Biochemist: The target is the Mth938-like domain-containing protein from Burkholderiales: MKLHAERIEGTNAIARHGKDGVMVNGVQFTSSVVVPWTGLVTLWPVARFADLNTEHFAALAQHEPELILFGSGEKLRFPPASLLRTLIDRRIGFETMDTAAACRTYNVLLSEGRNVVAGLLFEH

The starting antibody Fv, numbered sequentially along each chain, is: VH: EVKLQESGPGLVAPSQSLSITCTVSGFSLTSKILNWVRQPPGKGLEWLGMISGDGYTSYNSALKSRLSISKDNSKSQVFLKMNSLQTDDTARYYCARGQRIDGSLAMLYWGQGTSVTVSS VL: DIELTQSPASLAVSLGQRATISCRASKSVTRSWGNSLFWYQQKPGQPPKLLIYLASNRASGVPDRFWGSGSGTDFTLNIHPVEEEDAATYYCQHRYASTYTFGAGTKLEIK

Folding the sequences together gives this model.
Amino acid sequence: MKLHAERIEGTNAIARHGKDGVMVNGVQFTSSVVVPWTGLVTLWPVARFADLNTEHFAALAQHEPELILFGSGEKLRFPPASLLRTLIDRRIGFETMDTAAACRTYNVLLSEGRNVVAGLLFEH
Amino acid sequence: EVKLQESGPGLVAPSQSLSITCTVSGFSLTSKILNWVRQPPGKGLEWLGMISGDGYTSYNSALKSRLSISKDNSKSQVFLKMNSLQTDDTARYYCARGQRIDGSLAMLYWGQGTSVTVSS
Amino acid sequence: DIELTQSPASLAVSLGQRATISCRASKSVTRSWGNSLFWYQQKPGQPPKLLIYLASNRASGVPDRFWGSGSGTDFTLNIHPVEEEDAATYYCQHRYASTYTFGAGTKLEIK
């Protein structure tokens, strides 16, 4: 399903998303990606759920978000709590959902002015 | 201990530029949002802008054309520049650090501010 | 852009009585994640101090005699009982993403 999102000045709305990636600010991303509410959209250097580690999740916190959304790929999969220790210690909110749901939830929260970061896993 | 200290020129002539430095200690600028807020004598607070840990900036829309915020992470310094000063830019200028409290972002840590007078 | 209107501009309250300060937003600040509305206290010669976050939660070290309430566009800060050290100016503040808006302030005097 494609999400139609309005561009909000100074923010990173997800204009389209699908199995093959997301479009943000006119740029198509086909691999795993970190989408902060503001700032640079960066590649997330992980291609499989099984390869996720503590450093991947810790990287989502670098923008001081109020909430992190983890898109676990095509299926809902929960990372082990041991990988989330940095986020737990910093008391950062963390929600897991499949990647399509994460894109939709991200855009809603972004439109409400939430400081949200999405870590979006795309597996090939 | 988190500390913020502003330093600036004190007195500036109209039409000139203002440069203020916020020097921080007790935390890394790479992981925190820094805000600039000013307060004219006897008046309320006015948010000017911010810089994020990764260097993204956002500005008060009414002042955006005259403002520039930058930082030097290695020196623990954040800089405010404001061009085309007028007498109504006379104020105390504060830097303030954003802090997440129970999942919400608020300005918890403030410097003492530095007074700037714009006068001929 | 959201505007915040505080009322009254100033008030004088006797020790031990209740002070009530209003903040009205030009549009709703209620979100699915909370009320994006904050209160700060500024005593003379000092920087502002956070009192209330998300409309109703006291910051660490803030006495129980301070409390906030409201939703949508209408919010209040209450102080009861008023103490001498409460003489200050109080500001409401809204945040949307990376931008901040302050109300004009309400000055509380002890009579």

Structural biologist: All structures and effects on binding here are computed, and none is measured.

Biochemist: What happens with heavy Arg100Thr and light Trp33Phe?

Structural biologist: That variant ranks worse, so the start remains the incumbent. Arg100, in CDR-H3, forms a salt bridge with target Glu64 and hydrogen-bonds to the backbone of Pro65 and Arg90. Trp33, in CDR-L1, rests against target Arg114. Both replacements are smaller and may lose those contacts, but the variant has no reliable pose to inspect.

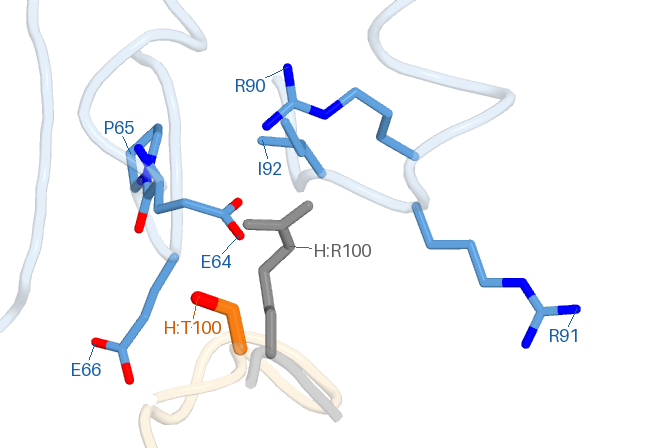
Heavy Arg100Thr overlaid on the earlier pose near target Glu64 and Arg90, with the old side chain gray, the new orange and the target blue. Each close-up shows one of several predicted models, with close polar atoms joined by dashes; the text counts only contacts that most of the models share.

Biochemist: And light Arg31Asn with light Trp33Phe?

Structural biologist: Predicted affinity is lower. Arg31 lies against target Glu112 and hydrogen-bonds to its backbone, which a shorter asparagine might not reach. The placement is uncertain, and the shared Trp33Phe could equally be responsible.

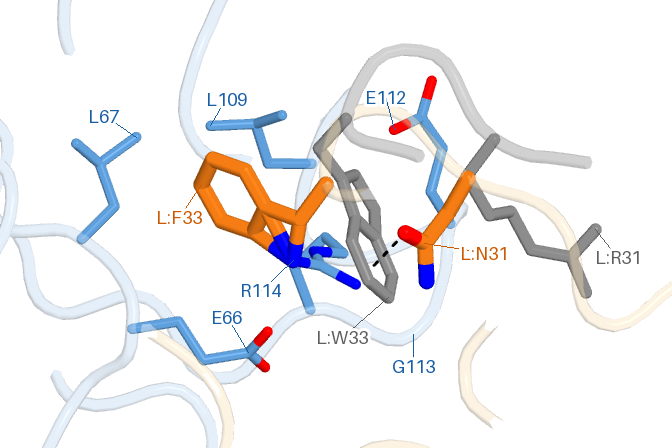
Light Arg31Asn and Trp33Phe near target Glu112 and Arg114.

Biochemist: How about heavy Arg100Asn with light Ala97Tyr?

Structural biologist: This ranks far better and becomes the incumbent. In CDR-L3, Tyr97 keeps alanine's backbone hydrogen bond with target Gly113. It adds packing against target Thr11, Trp37, Leu110, Gly113 and Arg114, plus a hydrogen bond to the Leu110 backbone. A ring with a polar tip seems to suit that partly hydrophobic patch.

Asn100 gives up the salt bridge to target Glu64, as does heavy Lys32. But it removes a positive charge near target Arg90, and it packs against Arg91 and hydrogen-bonds to its backbone. Either mutation, or both, could drive the gain.

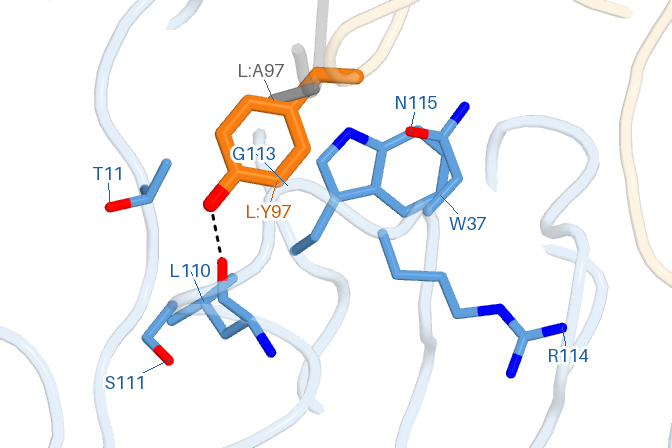
Light Ala97Tyr among target Thr11, Trp37, Leu110 and Gly113.

Biochemist: What do heavy Tyr56Phe and light Ser32Ile do?

Structural biologist: They rank far worse. Tyr56, in CDR-H2, hydrogen-bonds to target Thr38, and Ser32, in CDR-L1, to target Glu112. Each mutation removes a hydroxyl, a plausible cost, though no dependable pose confirms it.

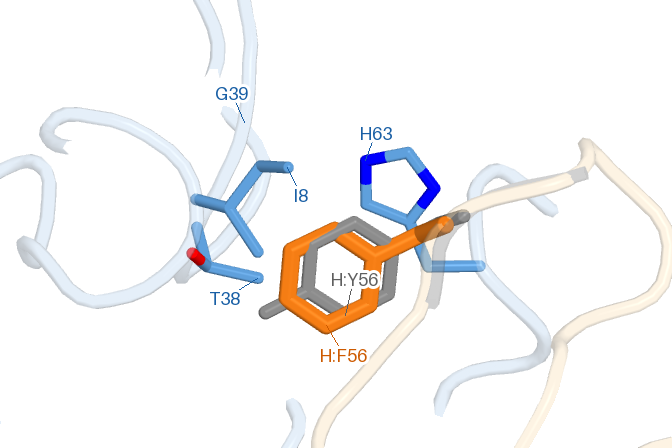
Heavy Tyr56Phe overlaid on the earlier pose near target Thr38 and His63.

Biochemist: Heavy Ser31Tyr together with heavy Leu105Ala?

Structural biologist: Predicted affinity is much lower, and the docking is uncertain. Ser31, in CDR-H1, touches target Arg90, where tyrosine may be too bulky. Leu105, in CDR-H3, packs against target Glu66 and hydrogen-bonds to it through the backbone. Alanine could keep that bond but offers less surface.

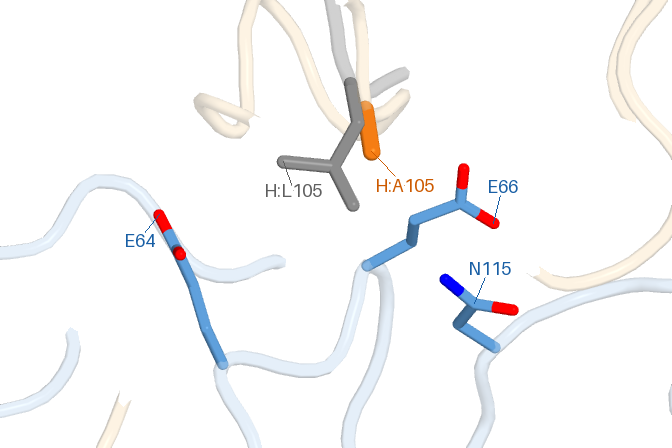
Heavy Leu105Ala near target Glu64, Glu66 and Asn115.

Biochemist: What about heavy Ser104Gly with light Tyr97Ala?

Structural biologist: The pair ranks far worse, with no settled pose. Returning to alanine removes the ring lying against target Trp37 and Leu110. Ser104 only grazes target Glu66, but glycine might make CDR-H3 more flexible.

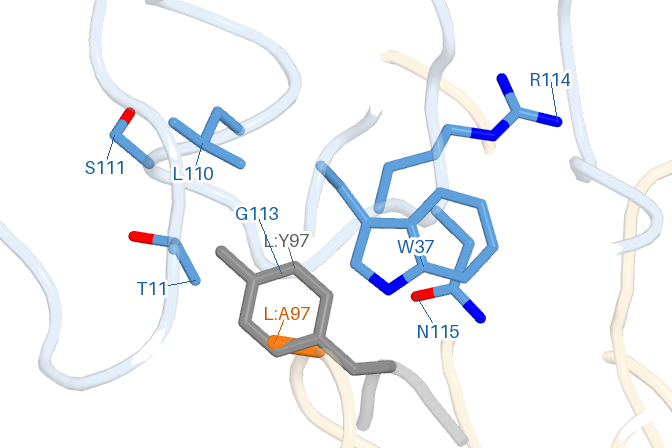
Light Tyr97Ala near target Trp37, Leu110 and Gly113.

Biochemist: Suppose the mutations are heavy Ile33Tyr and light Tyr97Ser.

Structural biologist: Then predicted affinity is far lower. Serine has a hydroxyl, but cannot match tyrosine's reach or packing surface. Ile33, in CDR-H1, sits against target Glu64, where a ring might crowd. Both explanations are tentative without a credible complex.

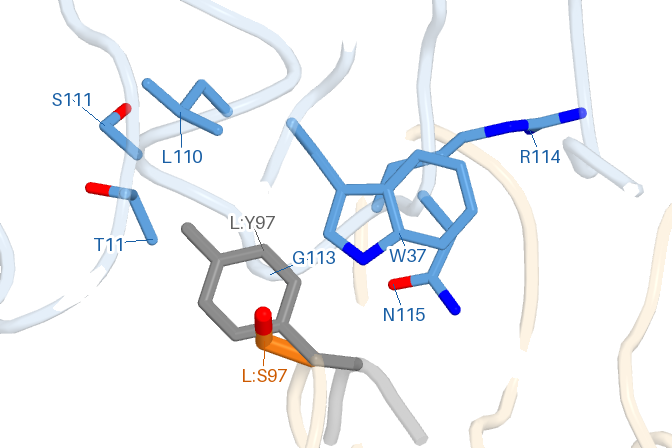
Light Tyr97Ser near target Thr11, Trp37 and Leu110.

Biochemist: How does heavy Asn100Ala fare with light Trp33Phe?

Structural biologist: It ranks far worse and cannot be placed reliably. Alanine lacks an amide to offer the backbone of target Arg91. The incumbent's Trp33 spans target Leu109, Glu112 and Arg114, and phenylalanine would probably cover less. Trp33Phe keeps appearing in losing variants, but never alone.

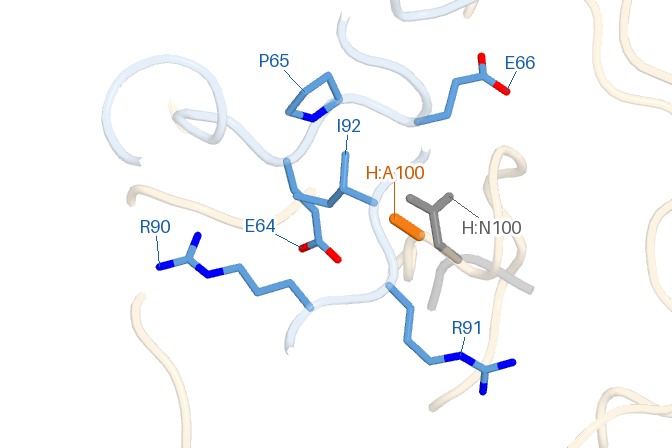
Heavy Asn100Ala near target Pro65, Arg90 and Arg91.

Biochemist: And heavy Gly103Gln with light Arg95Lys?

Structural biologist: Predicted affinity is much higher, making this the incumbent. Gln103, in CDR-H3, retains glycine's backbone hydrogen bond to target Arg114 and adds packing against target Gly93, whose lack of a side chain may leave room. Lys95, in CDR-L3, preserves the salt bridge with target Glu66 and restores a hydrogen bond to Asn115 that Arg95 has in the starting design. I can't divide the credit between them.

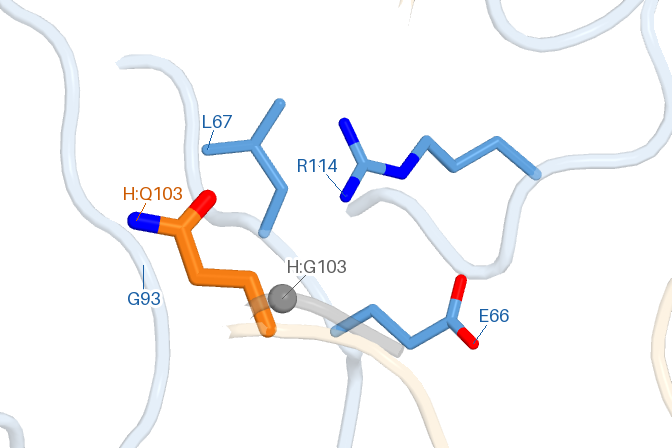
Heavy Gly103Gln near target Leu67, Gly93 and Arg114.

Biochemist: What comes of heavy Ser31Asn and heavy Ser104Thr?

Structural biologist: The variant ranks better and takes over as incumbent. Ser31 by now only brushes target Glu64 and Arg90, whereas the longer Asn31 packs against Arg90, which may help. Thr104 has just the same faint contact with target Glu66 as serine, so contacts explain no contribution from it.

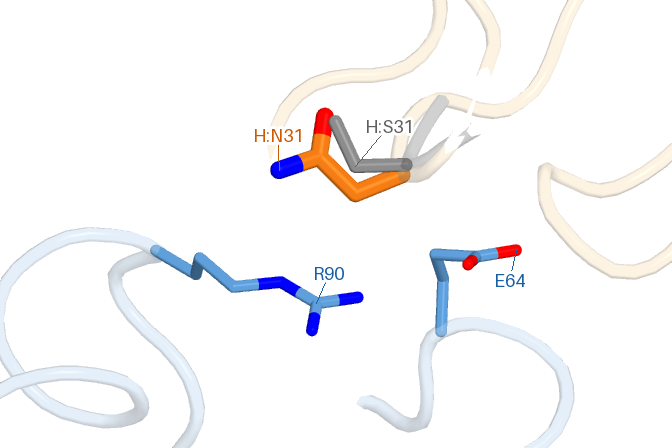
Heavy Ser31Asn beside target Glu64 and Arg90.

Biochemist: Heavy Gly53Pro with heavy Gly98Ile?

Structural biologist: Far worse in rank, with no trustworthy pose. Gly53, in CDR-H2, makes a backbone hydrogen bond to target Glu64. Proline lacks a backbone NH and restricts the loop, so it could disrupt that bond. Gly98 has no persistent target contact, though isoleucine might reshape CDR-H3.

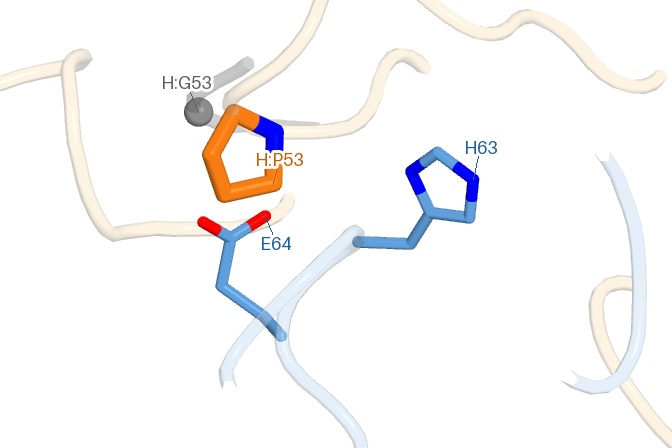
Heavy Gly53Pro overlaid on the earlier pose near target His63 and Glu64.

Biochemist: What if heavy Asn100Thr accompanies light Tyr97Ala?

Structural biologist: Predicted affinity is much lower. Asn100 now hydrogen-bonds to the backbone of both target Pro65 and Arg91, which the shorter, branched threonine may not manage. The ring at light 97 goes too, and the uncertain pose leaves the cause open.

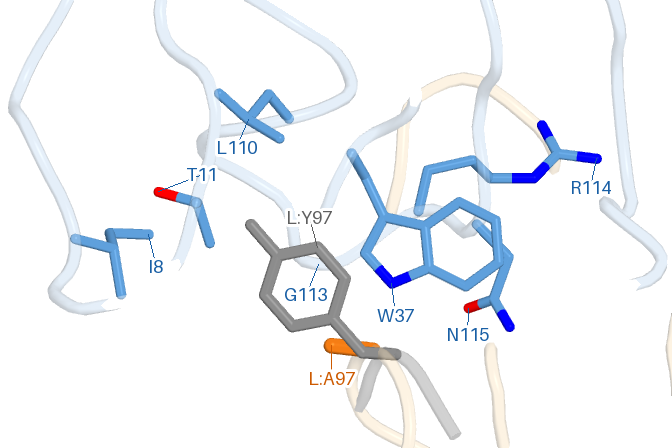
Light Tyr97Ala overlaid on the earlier pose near target Trp37 and Leu110.

Biochemist: And heavy Gly53Pro combined with light Tyr97Ala?

Structural biologist: That also ranks far worse, without a clear binding mode. It plausibly weakens separate anchors, at target Glu64 and around Trp37. Every variant removing Tyr97 loses heavily, which suggests the ring matters, although each carries another mutation.

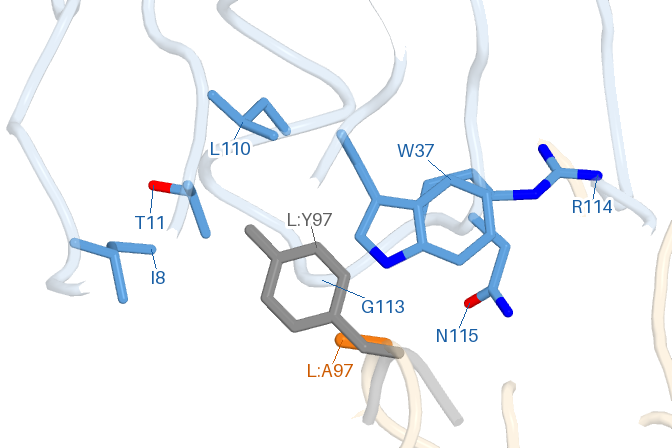
Light Tyr97Ala overlaid on the earlier pose near target Thr11, Trp37 and Gly113.

Biochemist: How do heavy Asn31Trp and heavy Gly53Arg compare with the incumbent?

Structural biologist: They rank far worse. Trp31 still packs against target Arg90. Arg53 trades glycine's bond to target Glu64 for packing on Gln62 and His63 and a hydrogen bond to the Gln62 backbone. Heavy Lys32 regains its salt bridge with target Glu64, but heavy Ile33 loses its packing there. Heavy Ser52 leaves target His63, and heavy Asp54 loses its bond to that residue's backbone. I infer that the added bulk disturbs a close fit, outweighing the new contacts.

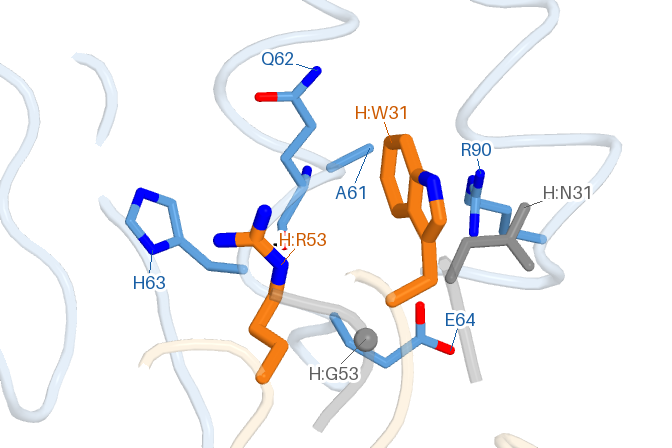
Heavy Gly53Arg and Asn31Trp near target Gln62, His63, Glu64 and Arg90.

Biochemist: What about heavy Thr104Tyr and light Tyr96Ser?

Structural biologist: Predicted affinity is far lower, and the pose is unresolved. Tyr96, in CDR-L3, lies against target Gly113, and serine would probably lose that packing. Tyrosine at heavy 104 might not fit beside target Glu66, which threonine only skims.

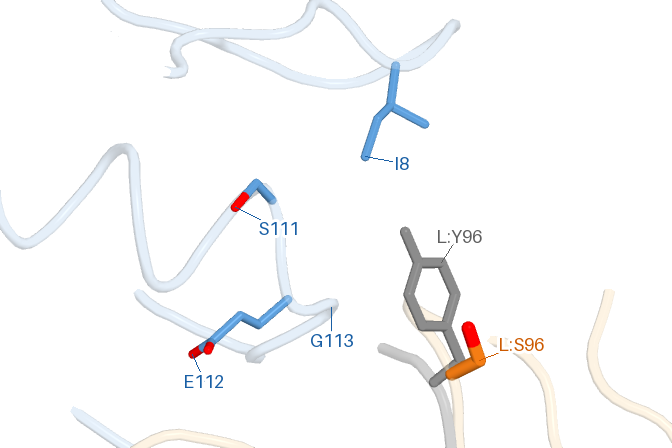
Light Tyr96Ser overlaid on the earlier pose near target Glu112 and Gly113.

Biochemist: Heavy Asp54Ala with heavy Asn100Tyr?

Structural biologist: This ranks far worse, with no convincing placement. Asp54, in CDR-H2, hydrogen-bonds to both the side chain and backbone of target His63. Alanine removes a negative charge near target Glu64, but also the carboxylate available for those bonds. Tyrosine may be too large for Asn100's place by target Pro65 and Arg91.

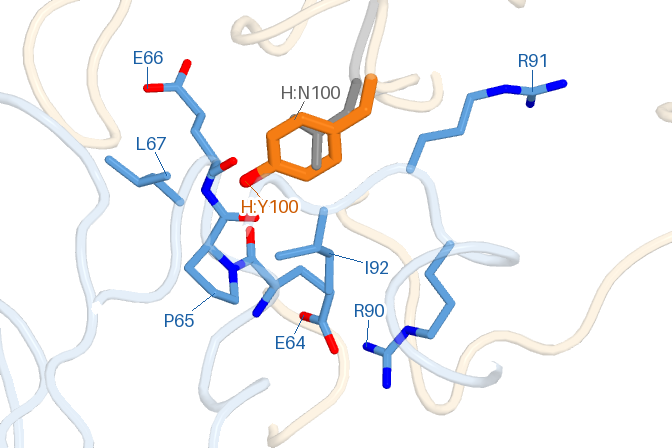
Heavy Asn100Tyr overlaid on the earlier pose near target Pro65, Arg91 and Ile92.

Biochemist: And heavy Ser52Val with heavy Tyr56Leu?

Structural biologist: Predicted affinity is much lower. In the incumbent, both CDR-H2 residues pack against target His63, and Tyr56 also meets Thr38. The variant docks differently, with Leu56 against target Ile14 and His17, and Val52 only glancing off target Arg104, Asn107 and Val108. Aliphatic side chains may suit the original polar site poorly.

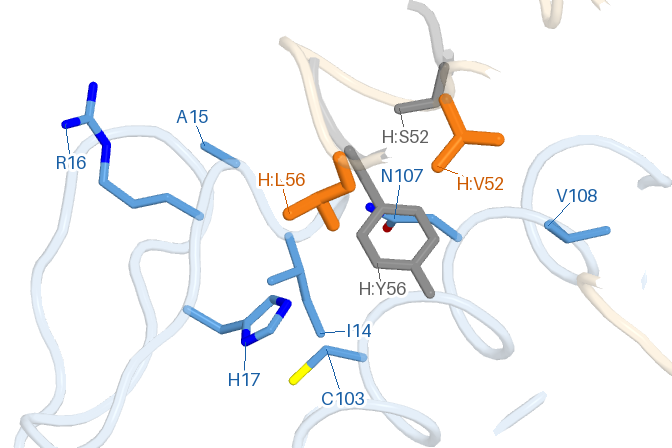
Heavy Tyr56Leu and Ser52Val near target Ile14, His17, Asn107 and Val108, with the old binder overlaid on the new pose.

Biochemist: Which design is best overall?

Structural biologist: The incumbent carrying heavy Ser31Asn, Arg100Asn, Gly103Gln and Ser104Thr, with light Arg95Lys and Ala97Tyr. It ranks far better than the start, and its interface is confidently predicted: VH: EVKLQESGPGLVAPSQSLSITCTVSGFSLTNKILNWVRQPPGKGLEWLGMISGDGYTSYNSALKSRLSISKDNSKSQVFLKMNSLQTDDTARYYCARGQNIDQTLAMLYWGQGTSVTVSS VL: DIELTQSPASLAVSLGQRATISCRASKSVTRSWGNSLFWYQQKPGQPPKLLIYLASNRASGVPDRFWGSGSGTDFTLNIHPVEEEDAATYYCQHKYYSTYTFGAGTKLEIK

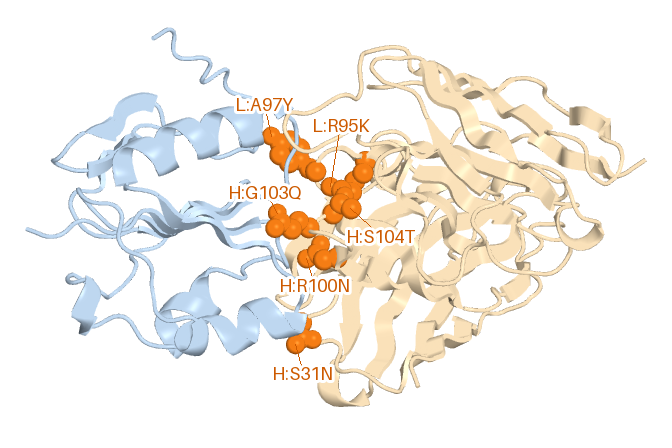
The whole final complex, with the target pale blue, the binder pale orange and the mutated side chains as orange spheres.

Biochemist: So what does this target want from a binder?

Structural biologist: With the caution that mutations come in pairs, the predictions favor tyrosine at light 97, packing against target Trp37 and Leu110. They favor lysine at light 95 for target Glu66 and Asn115, and keeping light Arg31, Ser32, Trp33 and Tyr96 along the target stretch from Leu109 to Arg114.

On the heavy chain, they favor asparagines at 31 and 100 beside target Arg90 and Arg91, glutamine at 103 against Gly93, and a small residue at 104 with leucine at 105 by Glu66. Ile33, Ser52, Gly53, Asp54 and Tyr56 supply the close fit around target His63 and Glu64.

They disfavor shrinking the light-chain aromatics, removing hydrogen-bonding groups from CDR-H2, putting proline or arginine at heavy 53, and placing large rings at heavy 31, 33, 100 or 104.